Client: A phenylalanine sits on a helix in the middle of my site, on an antibiotic biosynthesis monooxygenase from Mumia. What does a nanobody need there?

Target: MVVRRCFAQVTLPLSVARVPLPDNGAARRSRARRSPMTINVVALFTVKEGEGPAFESAIATARPAMLAQEGCERYDLQRRVDDDAAYVLLEAYASGDALRQHGSSAEFTELVAAVTDLLAEPMEVLLLRPVGDQQG

Starting nanobody: QVQLVESGGGLVRPGGSLRLSCAASGSLSDLLVVGWYRQAPGKQRELVARITDRRDTLYADSVKGRFTISRDNAKNAVYLQMNSLKPEDTAVYYCNAHRIGDTMTFYWGQGTQVTVSS

Here is the predicted structure of the unmutated complex.
């Protein structure tokens, strides 16, 4: 099962080119007033051989604090069925502002410190919006 | 693609000062957070300090009052002023940044050595 390729193929043609968050760094003031829109996140990790338990423990330790952040609605670590070294973190944020607050948080910077040296390659992160009422 | 290059490390006696620089190849205004991490031999990498695009700062307790992080968007650089250095500050110091946009992308420098010894 090639999870990263499927996600990239599904989302790249249109939504990447038109997602306003990256292009709106300079215009964030107007966006903050208009955007209580859900952002779903899929983060893809490949972990070094033997480091799976440490990686799982780091995420499990961080998870209660992440879910306590305003607007963090999901923070669920999954292991791929076909690859014990491959993980997916499923996240949801109530708004773009909640995602930015998460990304700026002490809890997130501490998690980055805890996991960076456990990864075999850089993580890949997809930012997604629900289609209609399909929250996922 | 953003590249981060650290400089300013070296050998210093306890009580001395160093200023680390992190130069970014792209615009700093696109980066949500820029920070300094350190890793001593046999230890996990730890956050030292970080500064956001709004210049909000966060420091590890072990460095509060001694270290100051600042951001100069005109020079595309982030600085860590390290005063009153202690042997416990000996580590490789890494610059890190991340951007939230169409995706979330992380950037790491290669590190610069800081050694505090008498």
């Amino acid at each position: 099962m090639v999870v990263r390729r499927c996600f990239a193929q599904v989302t790249l043609p249109l939504s990447v080119a038109r997602v306003p968050l990256p292009d709106n760094g300079a215009a964030r003031r107007s966006r903050a007033r208009r955007s209580p829109m859900t952002i779903n996140v899929v983060a893809l990790f490949t972990v070094k051989e033997g480091e799976g338990p440490a990686f799982e423990s780091a995420i499990a330790t961080a998870r209660p604090a992440m879910l306590a952040q305003e607007g963090c609605e999901r923070y669920d670590l999954q292991r791929r069925v076909d690859d014990d070294a491959a993980y997916v973190l499923l996240e949801a944020y109530a708004s773009g502002d909640a995602l930015r607050q998460h990304g700026s948080s002490a809890e997130f910077t501490e998690l980055v410190a805890a996991v960076t040296d456990l990864l075999a390659e850089p993580m890949e992160v997809l930012l997604l919006r629900p289609v209609g009422d399909q929250q996922g | 693609q953003v590249q981060l290059v650290e400089s300013g490390g070296g050998l210093v006696r306890p009580g001395g000062s160093l200023r680390l620089s992190c130069a970014a190849s792209g615009s700093l205004s696109d980066l949500l957070v820029v920070g300094w991490y350190r890793q001593a031999p046999g230890k996990q990498r730890e956050l030292v300090a970080r500064i956001t695009d709004r210049r909000d700062t966060l420091y590890a307790d072990s460095v509060k009052g001694r270290f100051t992080i600042s951001r100069d968007n005109a020079k595309n650089a982030v600085y860590l002023q390290m005063n009153s250095l202690k042997p416990e500050d000996t580590a490789v110091y890494y610059c890190n940044a991340h951007r939230i946009g169409d995706t979330m992308t992380f950037y790491w420098g290669q590190g610069t050595q800081v050694t505090v010894s008498s």

Consultant: The structures and binding effects here are a model's presumably reasonable guesses, not measurements. Numbering runs sequentially along each chain, without an antibody scheme. Each mutant is compared with the parent sequence, the best design so far.

Client: The binder's Phe106, in CDR3, rests against target Phe108 and Met123. What does F106Q do?

Consultant: It is predicted to impair binding severely. No reliable pose emerges, probably because a polar amide suits this greasy patch poorly.

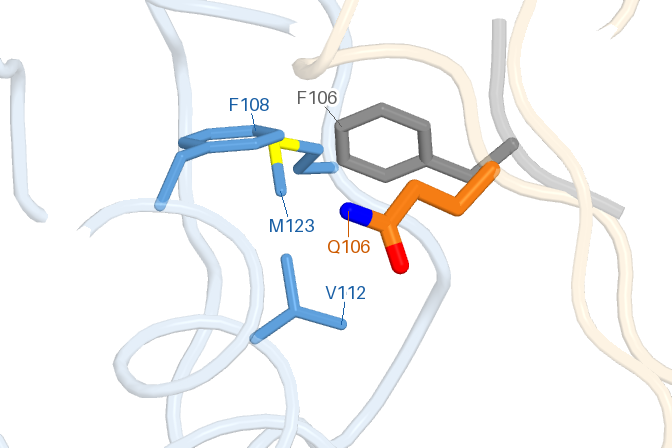
F106Q is overlaid on the earlier pose, old side chain gray and new orange, with target Phe108, Val112 and Met123 in blue. In every panel, a dashed line is a polar contact in that particular model; only those that persist from model to model count as bonds in the text.

Client: And R54D, in CDR2, where the arginine has no lasting target contact?

Consultant: That swap is expected to help, and it joins the parent sequence. Asp54 has no steady partner either, but the binder shifts: its Tyr37 reaches target Val112 and its Met104 reaches Leu127, while its Thr103 loses a hydrogen bond to the Val125 backbone. The benefit appears indirect.

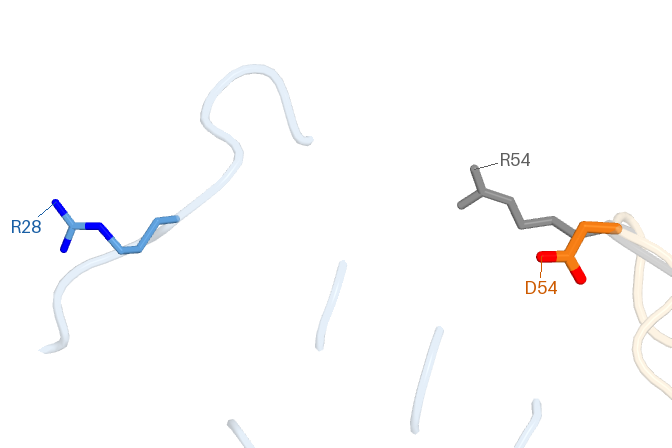
R54D is shown with target Arg28.

Client: Binder Tyr107, in CDR3, also lacks a steady partner. What about Y107E?

Consultant: The predicted effect is negative. Glu107 only grazes target Pro122, and despite some gains elsewhere, the shifted binder loses packing against Phe108, Val112 and Leu127. The tyrosine may help position its neighbors.

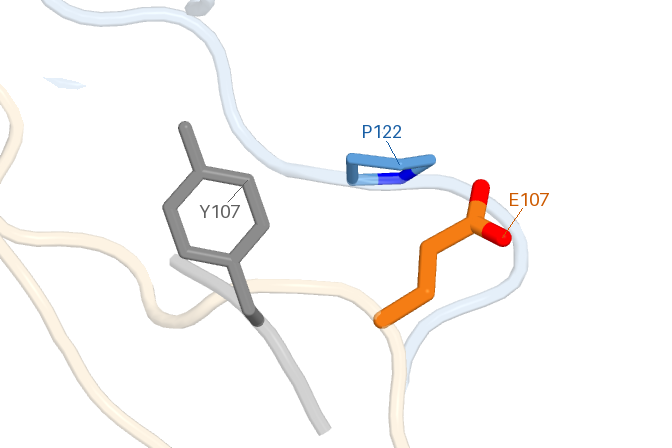
Y107E appears near target Pro122, with the old binder overlaid on the new pose.

Client: Suppose F106E and Y107V come together, replacing the ring on target Phe108 and Met123 and its unengaged neighbor?

Consultant: The pair is computed to be highly unfavorable, with no dependable pose. A charge in the hydrophobic patch is a plausible cause, though the swaps aren't separated.

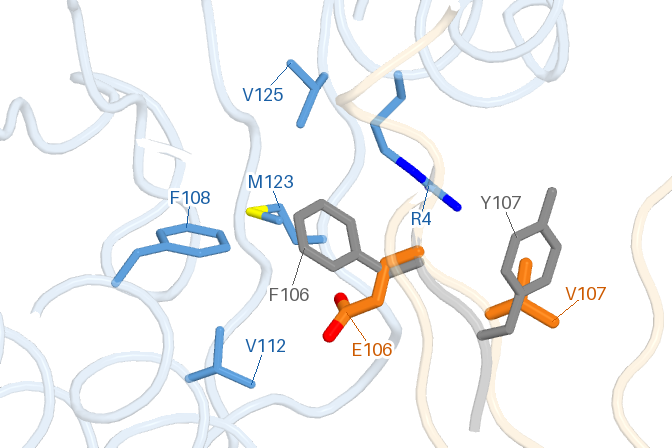
F106E and Y107V are shown with target Arg4, Phe108, Val112, Met123 and Val125.

Client: In CDR3, Ile100 touches target Leu99 and hydrogen-bonds through its backbone to Arg100. How does I100E fare?

Consultant: It is expected to reduce affinity. Glu100 forms a salt bridge with target Arg100, but packing against Leu99 and Leu127 disappears. The ion pair probably cannot repay the lost hydrophobic contact.

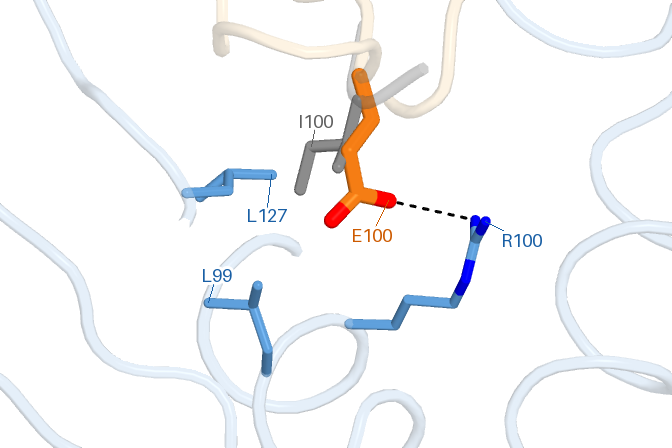
I100E is drawn in the new pose with target Leu99, Arg100 and Leu127.

Client: Back at the binder's partnerless Tyr107, what of Y107R?

Consultant: This mutant is expected to hurt binding. Arg107 finds no partner, and although binder Asp54 now pairs with target Arg100, contacts with Phe108, Val125 and Leu127 are lost. Both charges fare poorly here, again suggesting that tyrosine supports the loop.

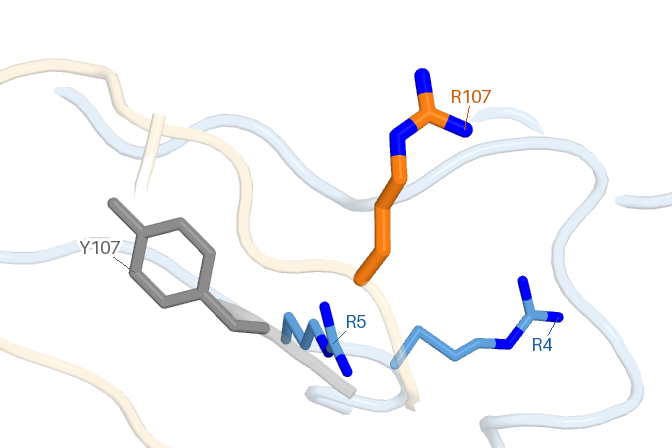
Y107R is drawn in the new pose with target Arg4 and Arg5.

Client: And Y107R together with V33I, where the CDR1 valine lies against target Ser104?

Consultant: The predicted effect is strongly negative, and no pose is trustworthy. That is worse than Y107R alone, so isoleucine's extra carbon may crowd the target helix.

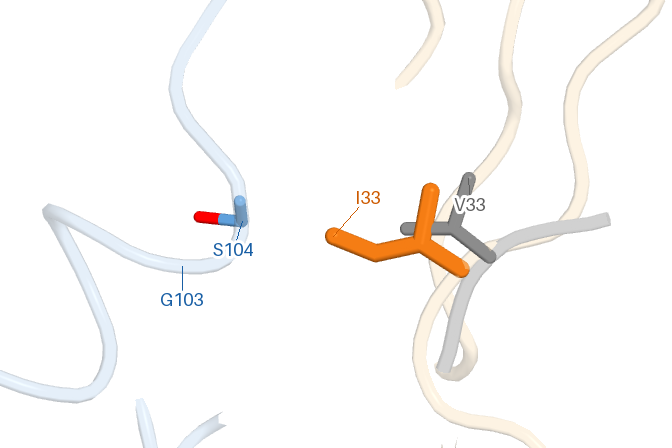
V33I is shown beside target Gly103 and Ser104.

Client: Arg50 in CDR2 hydrogen-bonds to the backbone of target Ser104. What happens with R50I?

Consultant: It is expected to reduce affinity sharply. The binder has no convincing placement, perhaps because isoleucine cannot donate that bond.

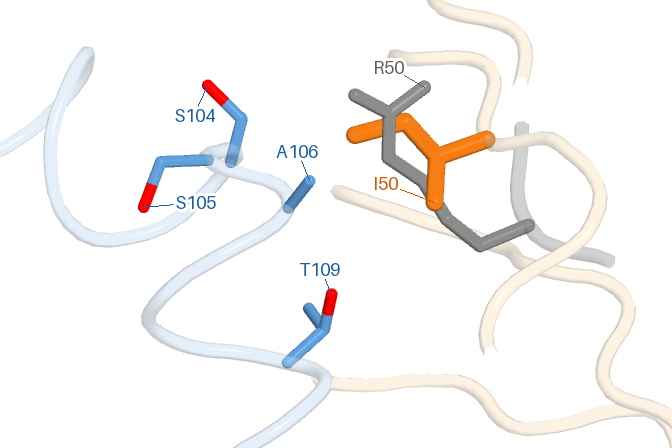
R50I appears with target Ser104, Ser105, Ala106 and Thr109.

Client: What if R50G replaces that same hydrogen-bonding arginine?

Consultant: This is computed to be very unfavorable too. Gly50 makes no steady contact, and the shifted binder loses its packing on target Leu127. With both a branched side chain and none faring badly, arginine's reach and hydrogen bond seem to matter.

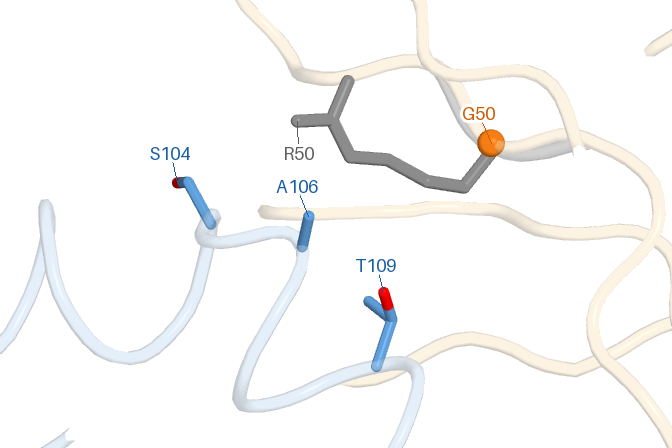
R50G appears with target Ser104, Ala106 and Thr109.

Client: How about L32A with G101T? Leu32 in CDR1 leans on target Arg100 and Gly103, while Gly101 in CDR3 brushes Leu127.

Consultant: Together they are predicted to impair binding greatly. Ala32 loses touch, Thr101 merely skims target Val16 and Leu127, and binder Asp53 loses its salt bridge to Arg100. Leucine may help hold that arginine in place, but either swap could be responsible.

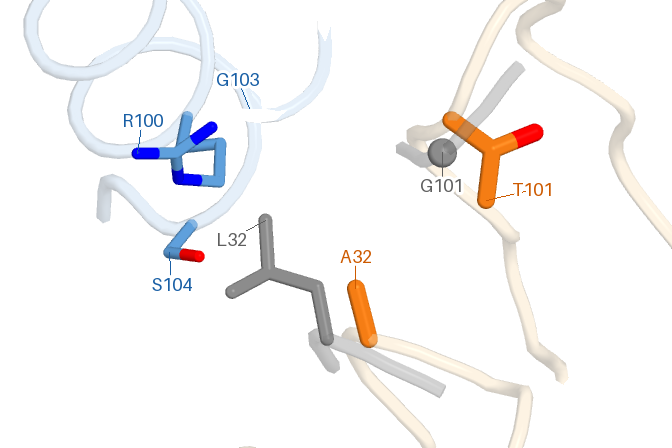
L32A and G101T are shown with target Arg100, Gly103 and Ser104.

Client: Thr52 in CDR2 just brushes target Ser104. What does T52S do?

Consultant: It is computed to be unfavorable. Serine gives up that light touch, and binder Met104 leaves target Leu127 as the pose moves. Threonine's methyl group may help seat the loop.

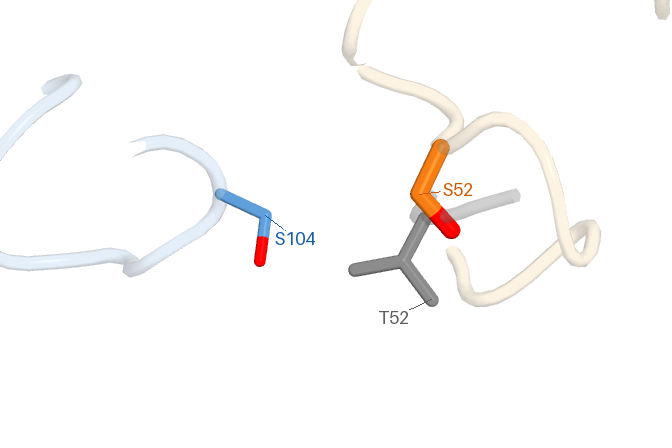
T52S is shown beside target Ser104.

Client: And D53L, at the CDR2 aspartate that pairs with target Arg100?

Consultant: That is expected to hurt badly. No credible complex emerges, plausibly because leucine offers the arginine no countercharge.

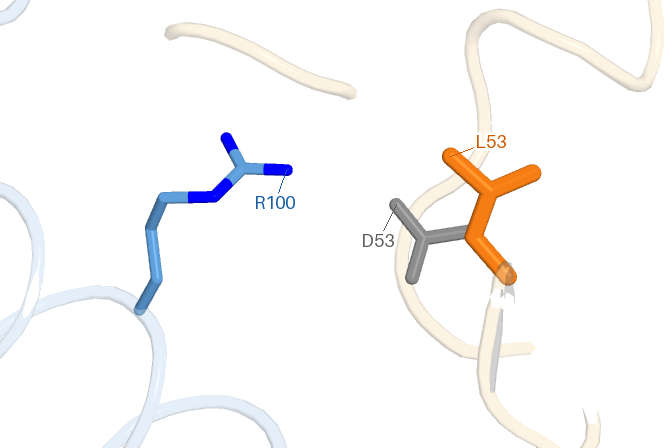
D53L is overlaid on the earlier pose beside target Arg100.

Client: What about H98L with M104L, in CDR3? His98 hydrogen-bonds to the target's Gly103 backbone and touches its Phe108; Met104 covers target Val125 and Leu127.

Consultant: The pair is predicted to improve binding, and both enter the parent sequence. Leu98 nestles against target Gly103, Leu104 keeps methionine's partners, and the shifted binder adds contacts with Ser15, Val112 and Ala114. Leucines may fit this largely nonpolar surface better, though neither earns the credit alone.

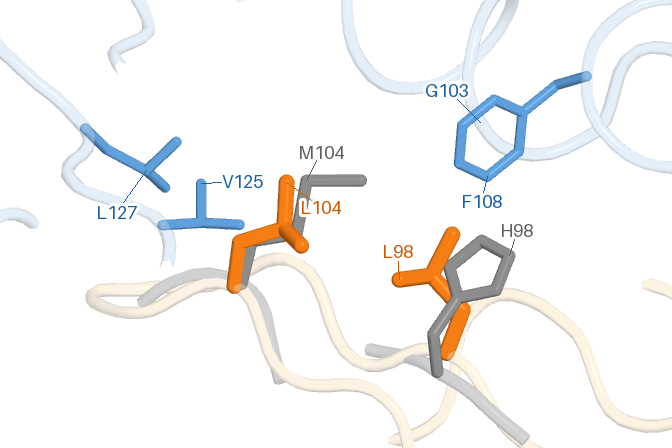
H98L and M104L appear with target Gly103, Phe108, Val125 and Leu127.

Client: Returning to binder Thr52 and its light touch on target Ser104, what of T52L?

Consultant: A large negative effect is predicted, with no reliable pose. Leucine may be too bulky. Given the serine result, the position seems to suit threonine's compact, branched shape.

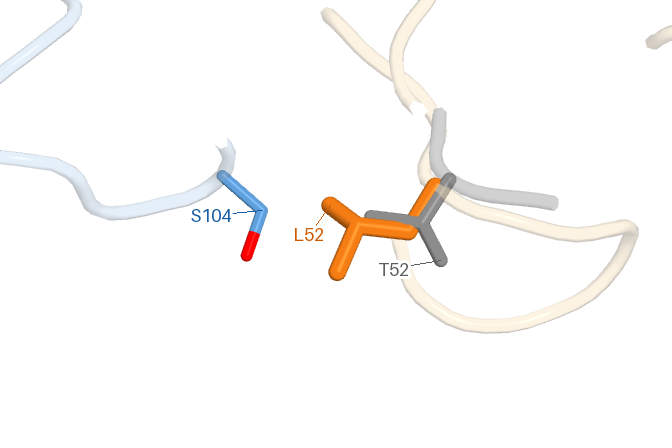
T52L is overlaid on the earlier pose beside target Ser104.

Client: And L98E with T103E? Binder Leu98 sits on target Gly103, and binder Thr103 grazes Leu14 and Leu127.

Consultant: This mutant is expected to reduce affinity greatly. Its placement is uncertain. Burying a charge at position 98 could be costly, but T103E may contribute.

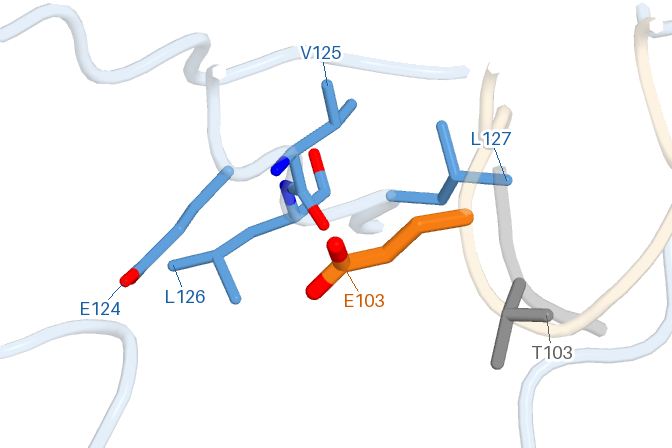
T103E is overlaid on the earlier pose with target Glu124, Val125, Leu126 and Leu127.

Client: Binder Phe106 now contacts target Phe108, Val112 and Met123. How does F106L fare?

Consultant: It is expected to enhance affinity, so the parent sequence takes it. Leu106 retains all three partners, although binder Asp102 leaves target Ser15. The patch apparently wants a hydrophobic side chain without needing a ring, and the smaller one may fit more easily.

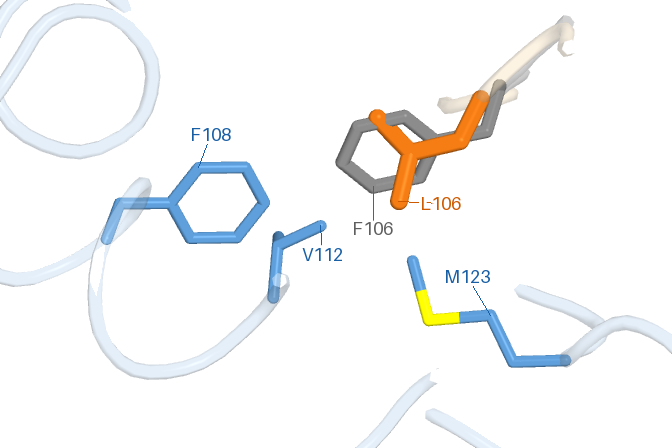
F106L is shown with target Phe108, Val112 and Met123.

Client: What about V33R with T103L? Binder Val33 rests on target Ser104, and binder Thr103 barely reaches Leu127.

Consultant: The combination is computed to be strongly unfavorable. Arg33 hydrogen-bonds to the target's Gly103 backbone and touches Thr109, and Leu103 meets target Thr11. However, binder Leu106 loses target Phe108, and binder Gln44 loses Ala113. The added contacts may come at the expense of more valuable packing, though neither swap is isolated.

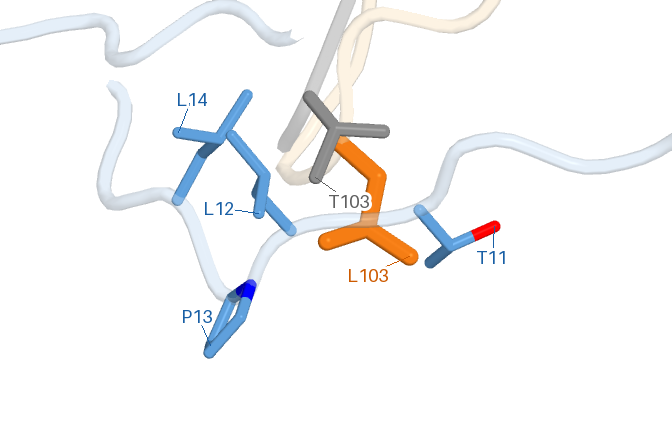
T103L is drawn in the new pose with target Thr11, Leu12, Pro13 and Leu14.

Client: Which design comes out best overall?

Consultant: The one carrying R54D, H98L, M104L and F106L. Together they are predicted to improve binding greatly over the start, with a confidently modelled interface.

Final nanobody: QVQLVESGGGLVRPGGSLRLSCAASGSLSDLLVVGWYRQAPGKQRELVARITDDRDTLYADSVKGRFTISRDNAKNAVYLQMNSLKPEDTAVYYCNALRIGDTLTLYWGQGTQVTVSS

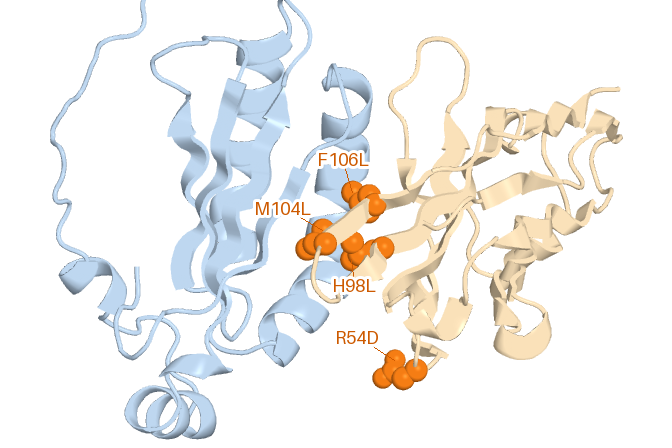
The final complex shows the target in pale blue and the binder in pale orange, with changed side chains as orange spheres.

Client: So what does this target want from a binder?

Consultant: The predictions favor aliphatic side chains in CDR3: Leu98 on target Gly103, Ile100 on Leu99, Leu104 on Val125, and Leu106 among Phe108, Val112 and Met123. The framework's Tyr37 and Trp108 extend that packing, while its Gln39 and Arg45 engage target Asp117, though no swap tests those four.

They also favor keeping the binder's Arg50 for its hydrogen bond to the target's Ser104 backbone, along with Thr52, Tyr107 and, less certainly, Leu32 and Val33. Aspartate is preferred at binder positions 53 and 54, although neither holds a steady contact in the final model. They argue against polar or charged replacements at the hydrophobic CDR3 contacts, probably against extra bulk at binder positions 33 and 52, and against trading established packing for a new salt bridge.